Q: A tryptophan, the bulkiest of side chains, sits on a strand at the binding site of this target, a DUF4440 domain-containing protein from Pseudomonas. The binder is an antibody Fv.

Target: MQSGEPQQVAALYSDDAILLPTLSSKPRLTAESRIDYFKGFLSKQPSGVLNTYHVTQGCNMVNLSGLYTFTFARTGEKVPARYSFTYRLDAGHWLIHSHHSSLLPGS

Starting binder: VH: EVQLQQSGADLVKPGASVKLSCTASGFSFILLTMHWVKQRPEQGLEWIGRIFSLSGRTKYDPKFQGKATITTDTSSNTAYLQLSSLTSEDTAVYYCASSFSLGFIYEYYWGQGTSVTVSS VL: DIQMTQSPASLSASVGETVTITCRASGNIYNFLAWYQQKQGKSPQLLVYSASFREDGVPSRFSGSGSGTQYSLKINSLQPEDFGSYYCQHHLFNPLTFGGGTKLEIK

The two are predicted to dock like this:
Amino acid sequence: MQSGEPQQVAALYSDDAILLPTLSSKPRLTAESRIDYFKGFLSKQPSGVLNTYHVTQGCNMVNLSGLYTFTFARTGEKVPARYSFTYRLDAGHWLIHSHHSSLLPGS
Amino acid sequence: EVQLQQSGADLVKPGASVKLSCTASGFSFILLTMHWVKQRPEQGLEWIGRIFSLSGRTKYDPKFQGKATITTDTSSNTAYLQLSSLTSEDTAVYYCASSFSLGFIYEYYWGQGTSVTVSS
Amino acid sequence: DIQMTQSPASLSASVGETVTITCRASGNIYNFLAWYQQKQGKSPQLLVYSASFREDGVPSRFSGSGSGTQYSLKINSLQPEDFGSYYCQHHLFNPLTFGGGTKLEIK
């Protein structure tokens, strides 16, 4: 069964994580909703490049913010975006608690 | 760009243990997945396992369960591979490699390799 | 866990020929497949990632293709420097598994 890849990507997120994805208007606030998003996302055969990054580390949180670009092999589409990841220490494990991704403003 | 520097060659006796190191620079270590790969002389590449530096979670190929232990030290940006109960089958070059924690972002870098020779 | 089956194990060819190396995954890997070249005594060098994206600096005579469980690396008009070993690799954060390798030798 090949349902594992979307679930494995979603497992990087905490159970109460907030995913605000670039390519969907729907916030993904549950594991099920995040898995559903990644099923669609992975089906487009994405490849991502971190263009820039900035790391801020607190006691129980790490923020990674910057620019990344997705290219989808199925369509050839490139999606340059801004991102912000907030990782939180949950019961001895660092997981993504918040992920915001938005299109770069019009060129 | 991530750069991975591995520890030097080891000559060890059967039955002993060895601990190899791989120090990362050029990117935030806690965001890297660190992999270890074995290559015996004239043989292919065998994935041993990986550790998510951020969470400390590991996964191993079943062949290396009980043989290999992967750890990290985030204060020194270093991943380790410990090999126990060494035999001649453990004679190989061991590579570390890094990737970004999200698998669909392809930032893959390799260390130079560490040669381990097990002989009496 | 995903198993990678690579063929052929060895291949003899002349400079100027075109060769194709194939890799089969035991389940859908959503184009998370890389191709590496390894020269004797050196670390593996990335050629292609995400099934079809060439790494910077890799000559255009290398091309990757495929989807689902079936992937190929094609090398057009072989050059003397192209001889060596080639490996496919599944590269999602699950086990990074390698194909058994293909030794490409000069005829």
């Amino acid at each position: 069964m090949q349902s594992g890849e979307p679930q494995q990507v979603a497992a990087l997120y905490s159970d109460d994580a907030i995913l605000l994805p670039t390519l969907s208007s729907k916030p993904r606030l549950t594991a099920e909703s995040r898995i559903d998003y990644f099923k669609g996302f992975l089906s487009k055969q994405p490849s991502g490049v971190l263009n820039t990054y900035h790391v801020t580390q607190g006691c129980n949180m790490v923020n990674l913010s910057g620019l990344y670009t997705f290219t989808f092999a199925r369509t050839g589409e490139k999606v340059p975006a801004r991102y912000s990841f907030t990782y939180r220490l949950d019961a001895g494990h660092w997981l993504i608690h918040s992920h915001h991704s938005s299109l770069l403003p019009g060129s | 760009e991530v750069q991975l520097q591995q520890s030097g060659a080891d000559l060890v006796k059967p039955g002993a243990s060895v601990k190899l190191s791989c120090t990362a620079s050029g990117f935030s270590f806690i965001l890297l997945t660190m992999h270890w790969v074995k290559q015996r002389p004239e043989q292919g590449l065998e994935w041993i396992g990986r550790i998510f530096s951020l969470s400390g979670r590991t996964k191993y190929d079943p062949k290396f369960q009980g043989k290999a232990t992967i750890t990290t030290d985030t204060s020194s940006n270093t991943a380790y591979l410990q090999l126990s109960s060494l035999t001649s089958e453990d004679t190989a070059v061991y590579y570390c490699a890094s990737s970004f924690s999200l698998g669909f972002i392809y930032e893959y870098y390799w260390g130079q390799g560490t040669s381990v020779t097990v002989s009496s | 866990d995903i198993q990678m089956t690579q063929s052929p194990a060895s291949l003899s060819a002349s400079v100027g020929e075109t060769v194709t190396i194939t890799c089969r995954a035991s389940g859908n890997i959503y184009n998370f497949l890389a191709w590496y070249q390894q020269k004797q005594g050196k670390s593996p060098q990335l050629l292609v990632y995400s099934a079809s994206f060439r790494e910077d600096g890799v000559p255009s005579r290398f091309s990757g293709s495929g989807s689902g469980t079936q992937y190929s690396l094609k090398i057009n008009s072989l050059q003397p420097e192209d001889f060596g070993s080639y490996y496919c690799q599944h590269h999602l954060f699950n086990p990074l598994t390698f194909g058994g390798g293909t030794k490409l030798e000069i005829k």

How should I read the designs?

A: Nothing here has been made or assayed, so structures and outcomes alike are predictions. HC and LC mark the binder's heavy and light chains, each numbered sequentially. Every design is compared with the parent sequence, the best so far.

Q: Briefly: HC L54Y with LC F53E, and binding?

A: Predicted to suffer. In the parent, HC L54 in CDR-H2 rests on that tryptophan, target W94, and LC F53 in CDR-L2 covers target S47, T71 and A73. The mutant has no reliable pose, so neither the added bulk nor the charge can be singled out.

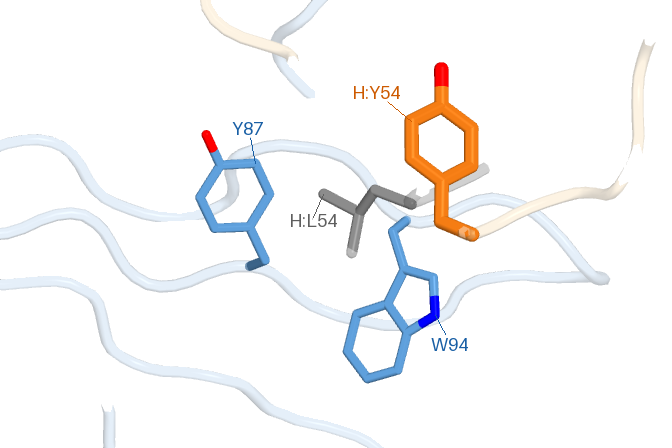
HC L54Y near target Y87 and W94, with the old side chain gray, the new one orange and target residues blue. Here and below, any dashes link polar atoms that lie close in one sampled model; a bond that most other predictions lack is treated as absent in the text.

Q: True or false: with HC L102K and LC N94I, the binder no longer matches its parent.

A: True, it is predicted to bind less well. HC L102 in CDR-H3 lies against target F85, while LC N94 makes no lasting contact. The new pose is uncertain, but lysine's charge may suit that greasy surface poorly.

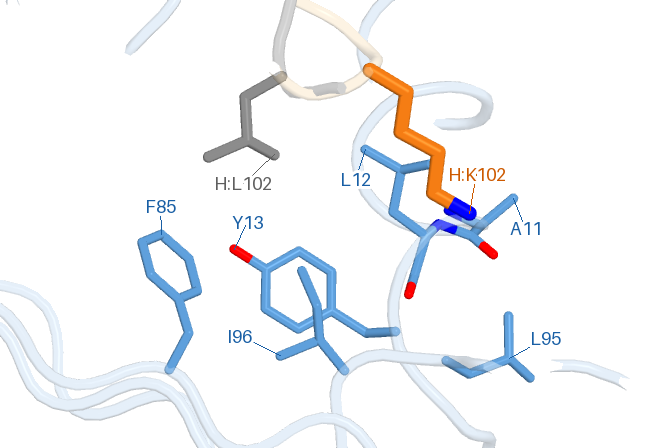
HC L102K, overlaid on the earlier pose, near target L12, Y13, F85 and I96.

Q: I'm worried HC L102P with LC L92F might wreck binding. Should I be?

A: Yes, binding is predicted to worsen. The leucines touch target F85 and E5 respectively, and neither replacement can be placed confidently. Proline could distort CDR-H3 here, though the mutations are not separated.

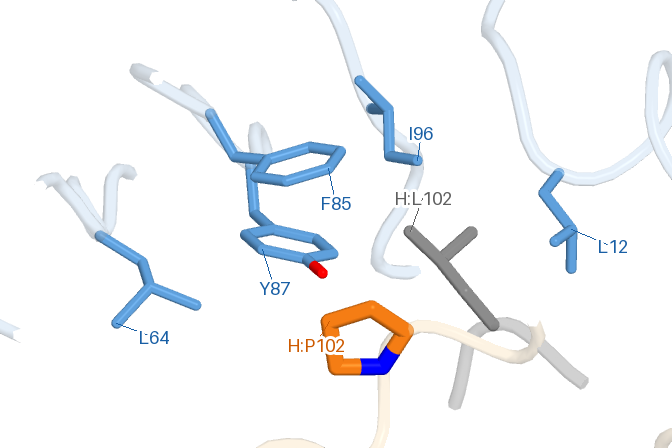
HC L102P near target L12, L64, F85, Y87 and I96.

Q: Is the version with HC L102E and HC Y106D a better binder than the parent?

A: No, it is modelled as poorer, with no dependable pose. Acids replace the leucine on target F85 and a tyrosine grazing target P46 and S47. Burying charge may be costly. The starting sequence remains the parent.

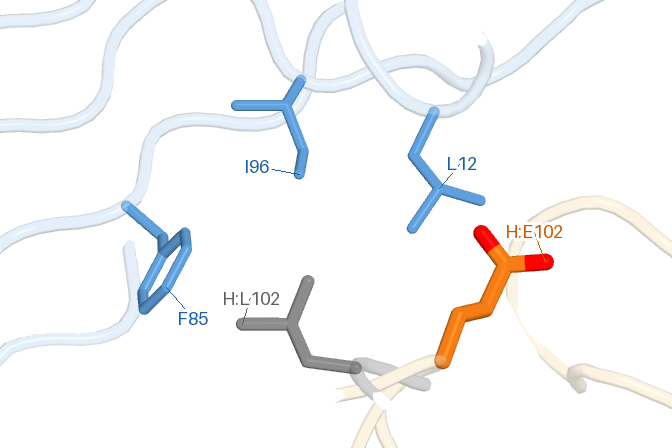
HC L102E near target L12, F85 and I96.

Q: True or false: HC F104R with HC E107D would boost predicted affinity.

A: False; predicted affinity falls. In the parent's CDR-H3, F104 meets target F41 and F70, and E107 skims target V49 and L50. The mutant's placement is unresolved, but arginine is plausibly a poor substitute among aromatic rings.

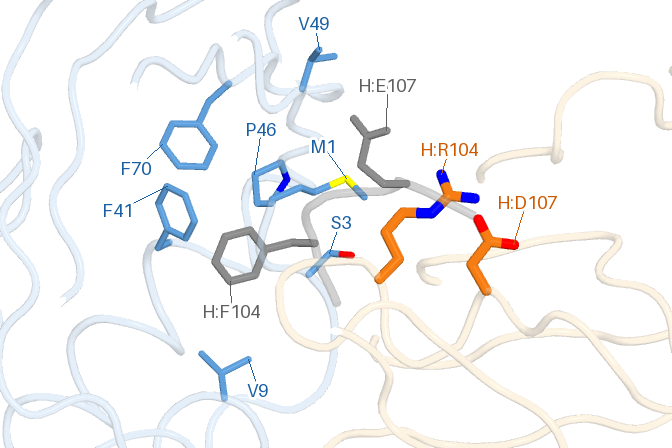
HC F104R and E107D with target V9, F41, P46, V49 and F70.

Q: Relative to the parent, would HC L54A with LC F32Y be expected to raise or lower binding?

A: It is predicted to raise it, and both mutations carry forward. The smaller alanine still touches target W94. In CDR-L1, LC F32 leans on target L42, whereas tyrosine only brushes it and target E5. Elsewhere HC F104 gains target P46 and the CDR-H1 contacts shift. The binder may settle differently, but these contacts give no clear explanation.

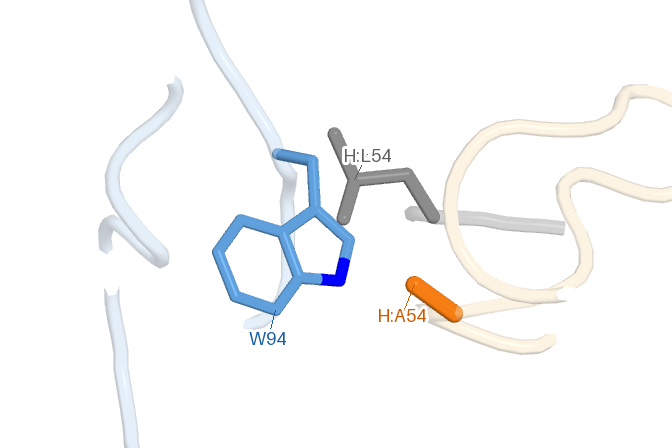
HC L54A beside target W94, with the old binder overlaid on the new pose.

Q: Briefly: HC G103P with LC N31Y, and binding?

A: Predicted to improve greatly, making this the parent sequence. Glycine hardly reaches the target, whereas proline nestles against target L12, Y13, F85 and I96. LC N31 grazes target Q45, while tyrosine lies against it and target A73 and R74. Proline may fill a hydrophobic hollow and stiffen CDR-H3, and tyrosine adds surface, so either could contribute.

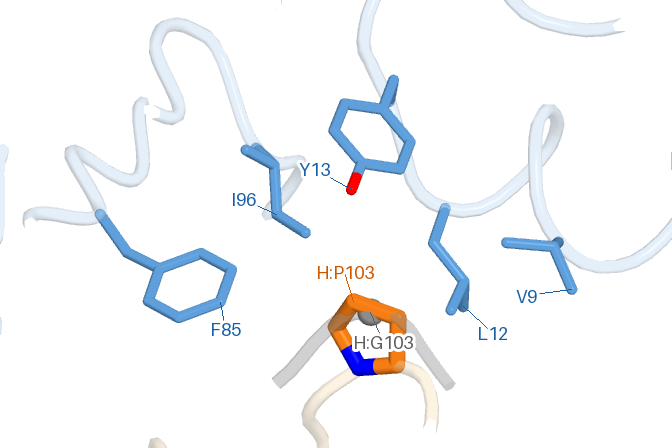
HC G103P among target V9, L12, Y13, F85 and I96.

Q: True or false: with LC Y49Q and LC L92N, the binder falls behind its parent.

A: False; it is predicted to bind about as well. Framework position LC 49 only skims the target around V49 with either residue. LC L92 now has no stable contact, and asparagine adds a hydrogen bond to target S3, perhaps too exposed to matter. Neither mutation is kept.

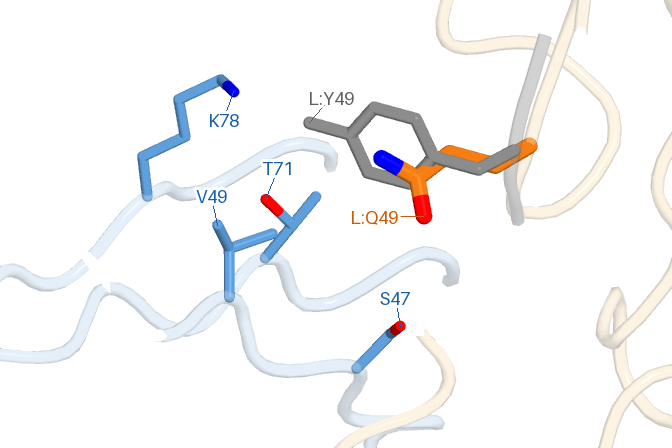
LC Y49Q near target S47, V49, T71 and K78.

Q: I'm worried HC L102I might wreck binding. Should I be?

A: No, it is predicted to enhance it, and it joins the parent sequence. Leucine touches target L50, L64, F85 and Y87, while isoleucine keeps only L64 and F85, so the contacts don't explain the gain. Its branching near the backbone might steady the loop while keeping it hydrophobic.

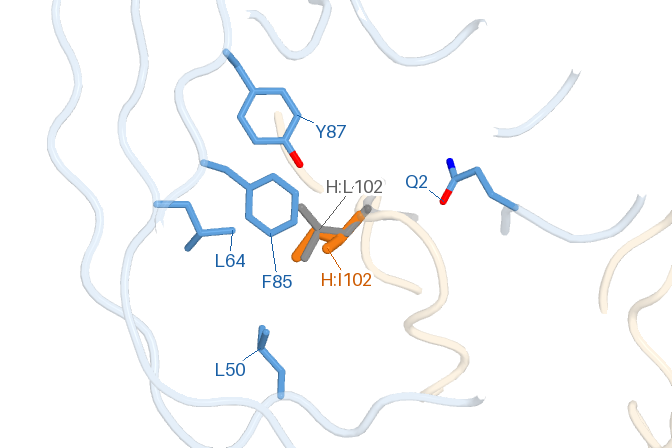
HC L102I near target L50, L64, F85 and Y87.

Q: Is the HC E107N version a better binder than the parent?

A: No, it is computed to be poorer, and is dropped. Both residues touch target V49 and hydrogen-bond to the backbone of target L50. Asparagine even adds packing against L50, leaving the loss unexplained by contacts.

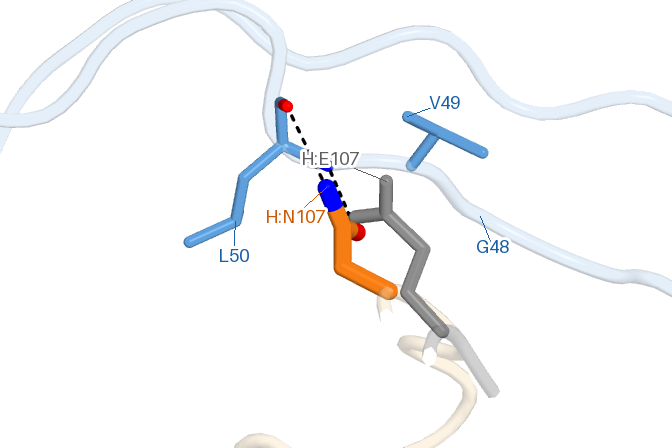
HC E107N beside target G48, V49 and L50.

Q: True or false: HC S28T would boost predicted affinity.

A: False; predicted affinity stays about level, and serine stays. Both residues rest on target V55 from CDR-H1, so the extra methyl seems to add little.

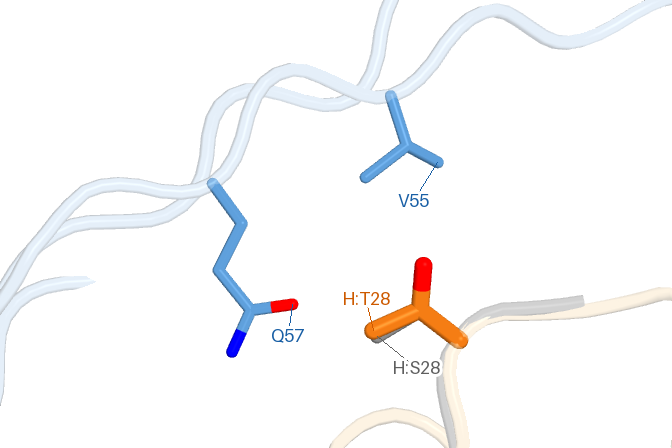
HC S28T near target V55 and Q57.

Q: Relative to the parent, would HC E107N with LC F53I be expected to raise or lower binding?

A: It is predicted to lower it. Asparagine again preserves glutamate's contacts. LC F53 spans target T71, A73, G76 and K78, but isoleucine reaches only T71. A broad ring may suit that surface better, although HC E107N is unfavorable even alone.

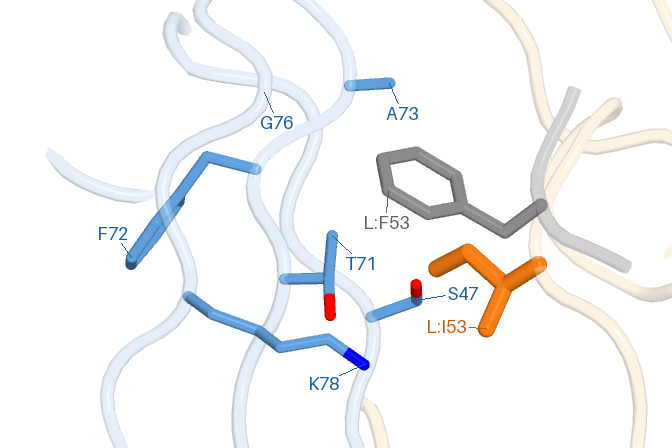
LC F53I near target T71, A73, G76 and K78.

Q: Briefly: HC S101L with LC L92R, and binding?

A: Little predicted effect, so the parent stands. HC 101 hydrogen-bonds to target Y87 through its backbone, which leucine also supplies. Neither leucine nor arginine at LC 92 holds a contact here.

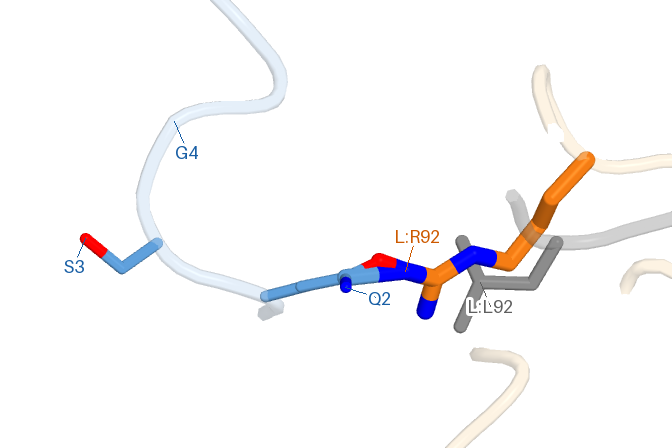
LC L92R near target Q2, S3 and G4.

Q: True or false: with HC F104G and LC S50T, the binder no longer matches its parent.

A: True, it is predicted to bind far less well. HC F104 sits among target V9, F38, F41, L42, P46 and F70. Glycine loses all that packing, keeping only the backbone hydrogen bond with target G48. LC T50 retains serine's hydrogen bond to target S47 and adds packing there. The emptied pocket is the likelier cause, though it is not isolated.

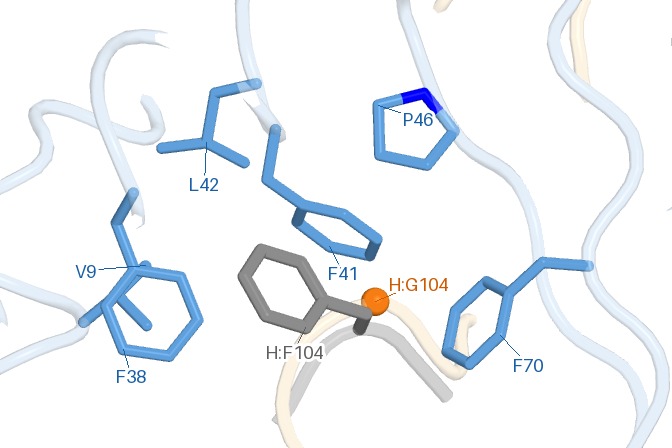
HC F104G among target V9, F38, F41, L42, P46 and F70.

Q: I'm worried HC S28T with LC L92R might wreck binding. Should I be?

A: No, predicted binding hardly changes, and neither is kept. Threonine only brushes target V55 and Q57. Unlike leucine, arginine here forms a salt bridge with target E5 and a hydrogen bond to the backbone of target S3. Those bonds are absent from the other design with this arginine, so they may be fleeting.

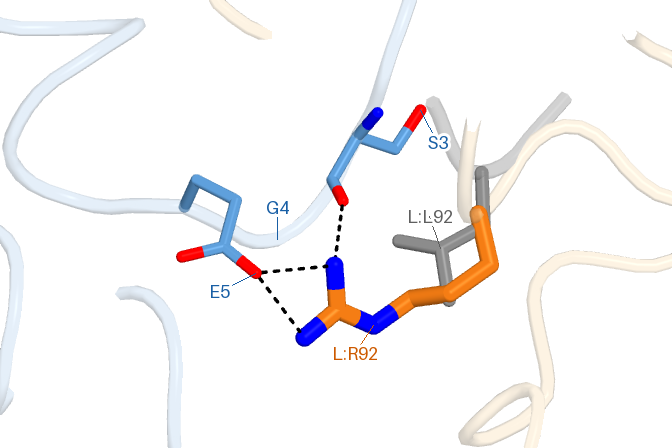
LC L92R beside target S3, G4 and E5.

Q: Which design is best overall?

A: The one carrying HC L54A, L102I and G103P with LC N31Y and F32Y. It has a confidently modelled interface and is predicted to bind far better than the start.

Final binder: VH: EVQLQQSGADLVKPGASVKLSCTASGFSFILLTMHWVKQRPEQGLEWIGRIFSASGRTKYDPKFQGKATITTDTSSNTAYLQLSSLTSEDTAVYYCASSFSIPFIYEYYWGQGTSVTVSS VL: DIQMTQSPASLSASVGETVTITCRASGNIYYYLAWYQQKQGKSPQLLVYSASFREDGVPSRFSGSGSGTQYSLKINSLQPEDFGSYYCQHHLFNPLTFGGGTKLEIK

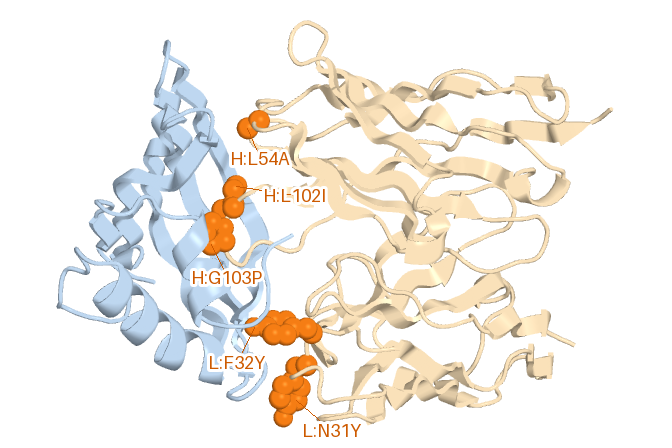
The final complex, with the target pale blue, the binder pale orange and side chains that differ from the start as orange spheres.

Q: What does this target want from a binder?

A: The predictions favor a hydrophobic CDR-H3 tip: isoleucine at HC 102 against target L64 and F85, proline at HC 103 against target L12, Y13 and I96, and phenylalanine at HC 104 in the pocket around target F41 and F70. Backbone hydrogen bonds to target G48, L50 and Y87 hold the loop, and HC 107 fares better as glutamate than asparagine.

Around that core, they favor aromatic rings at LC 31 and 53, near target Q45 and T71, and accommodate alanine at HC 54 beside target W94. Except at HC 102 and 107, these preferences rest on paired mutations.

They argue against charge at HC 102 or 104, proline at HC 102, and removing the ring at HC 104. New polar contacts from LC 92 to the target's N-terminus bring no evident gain.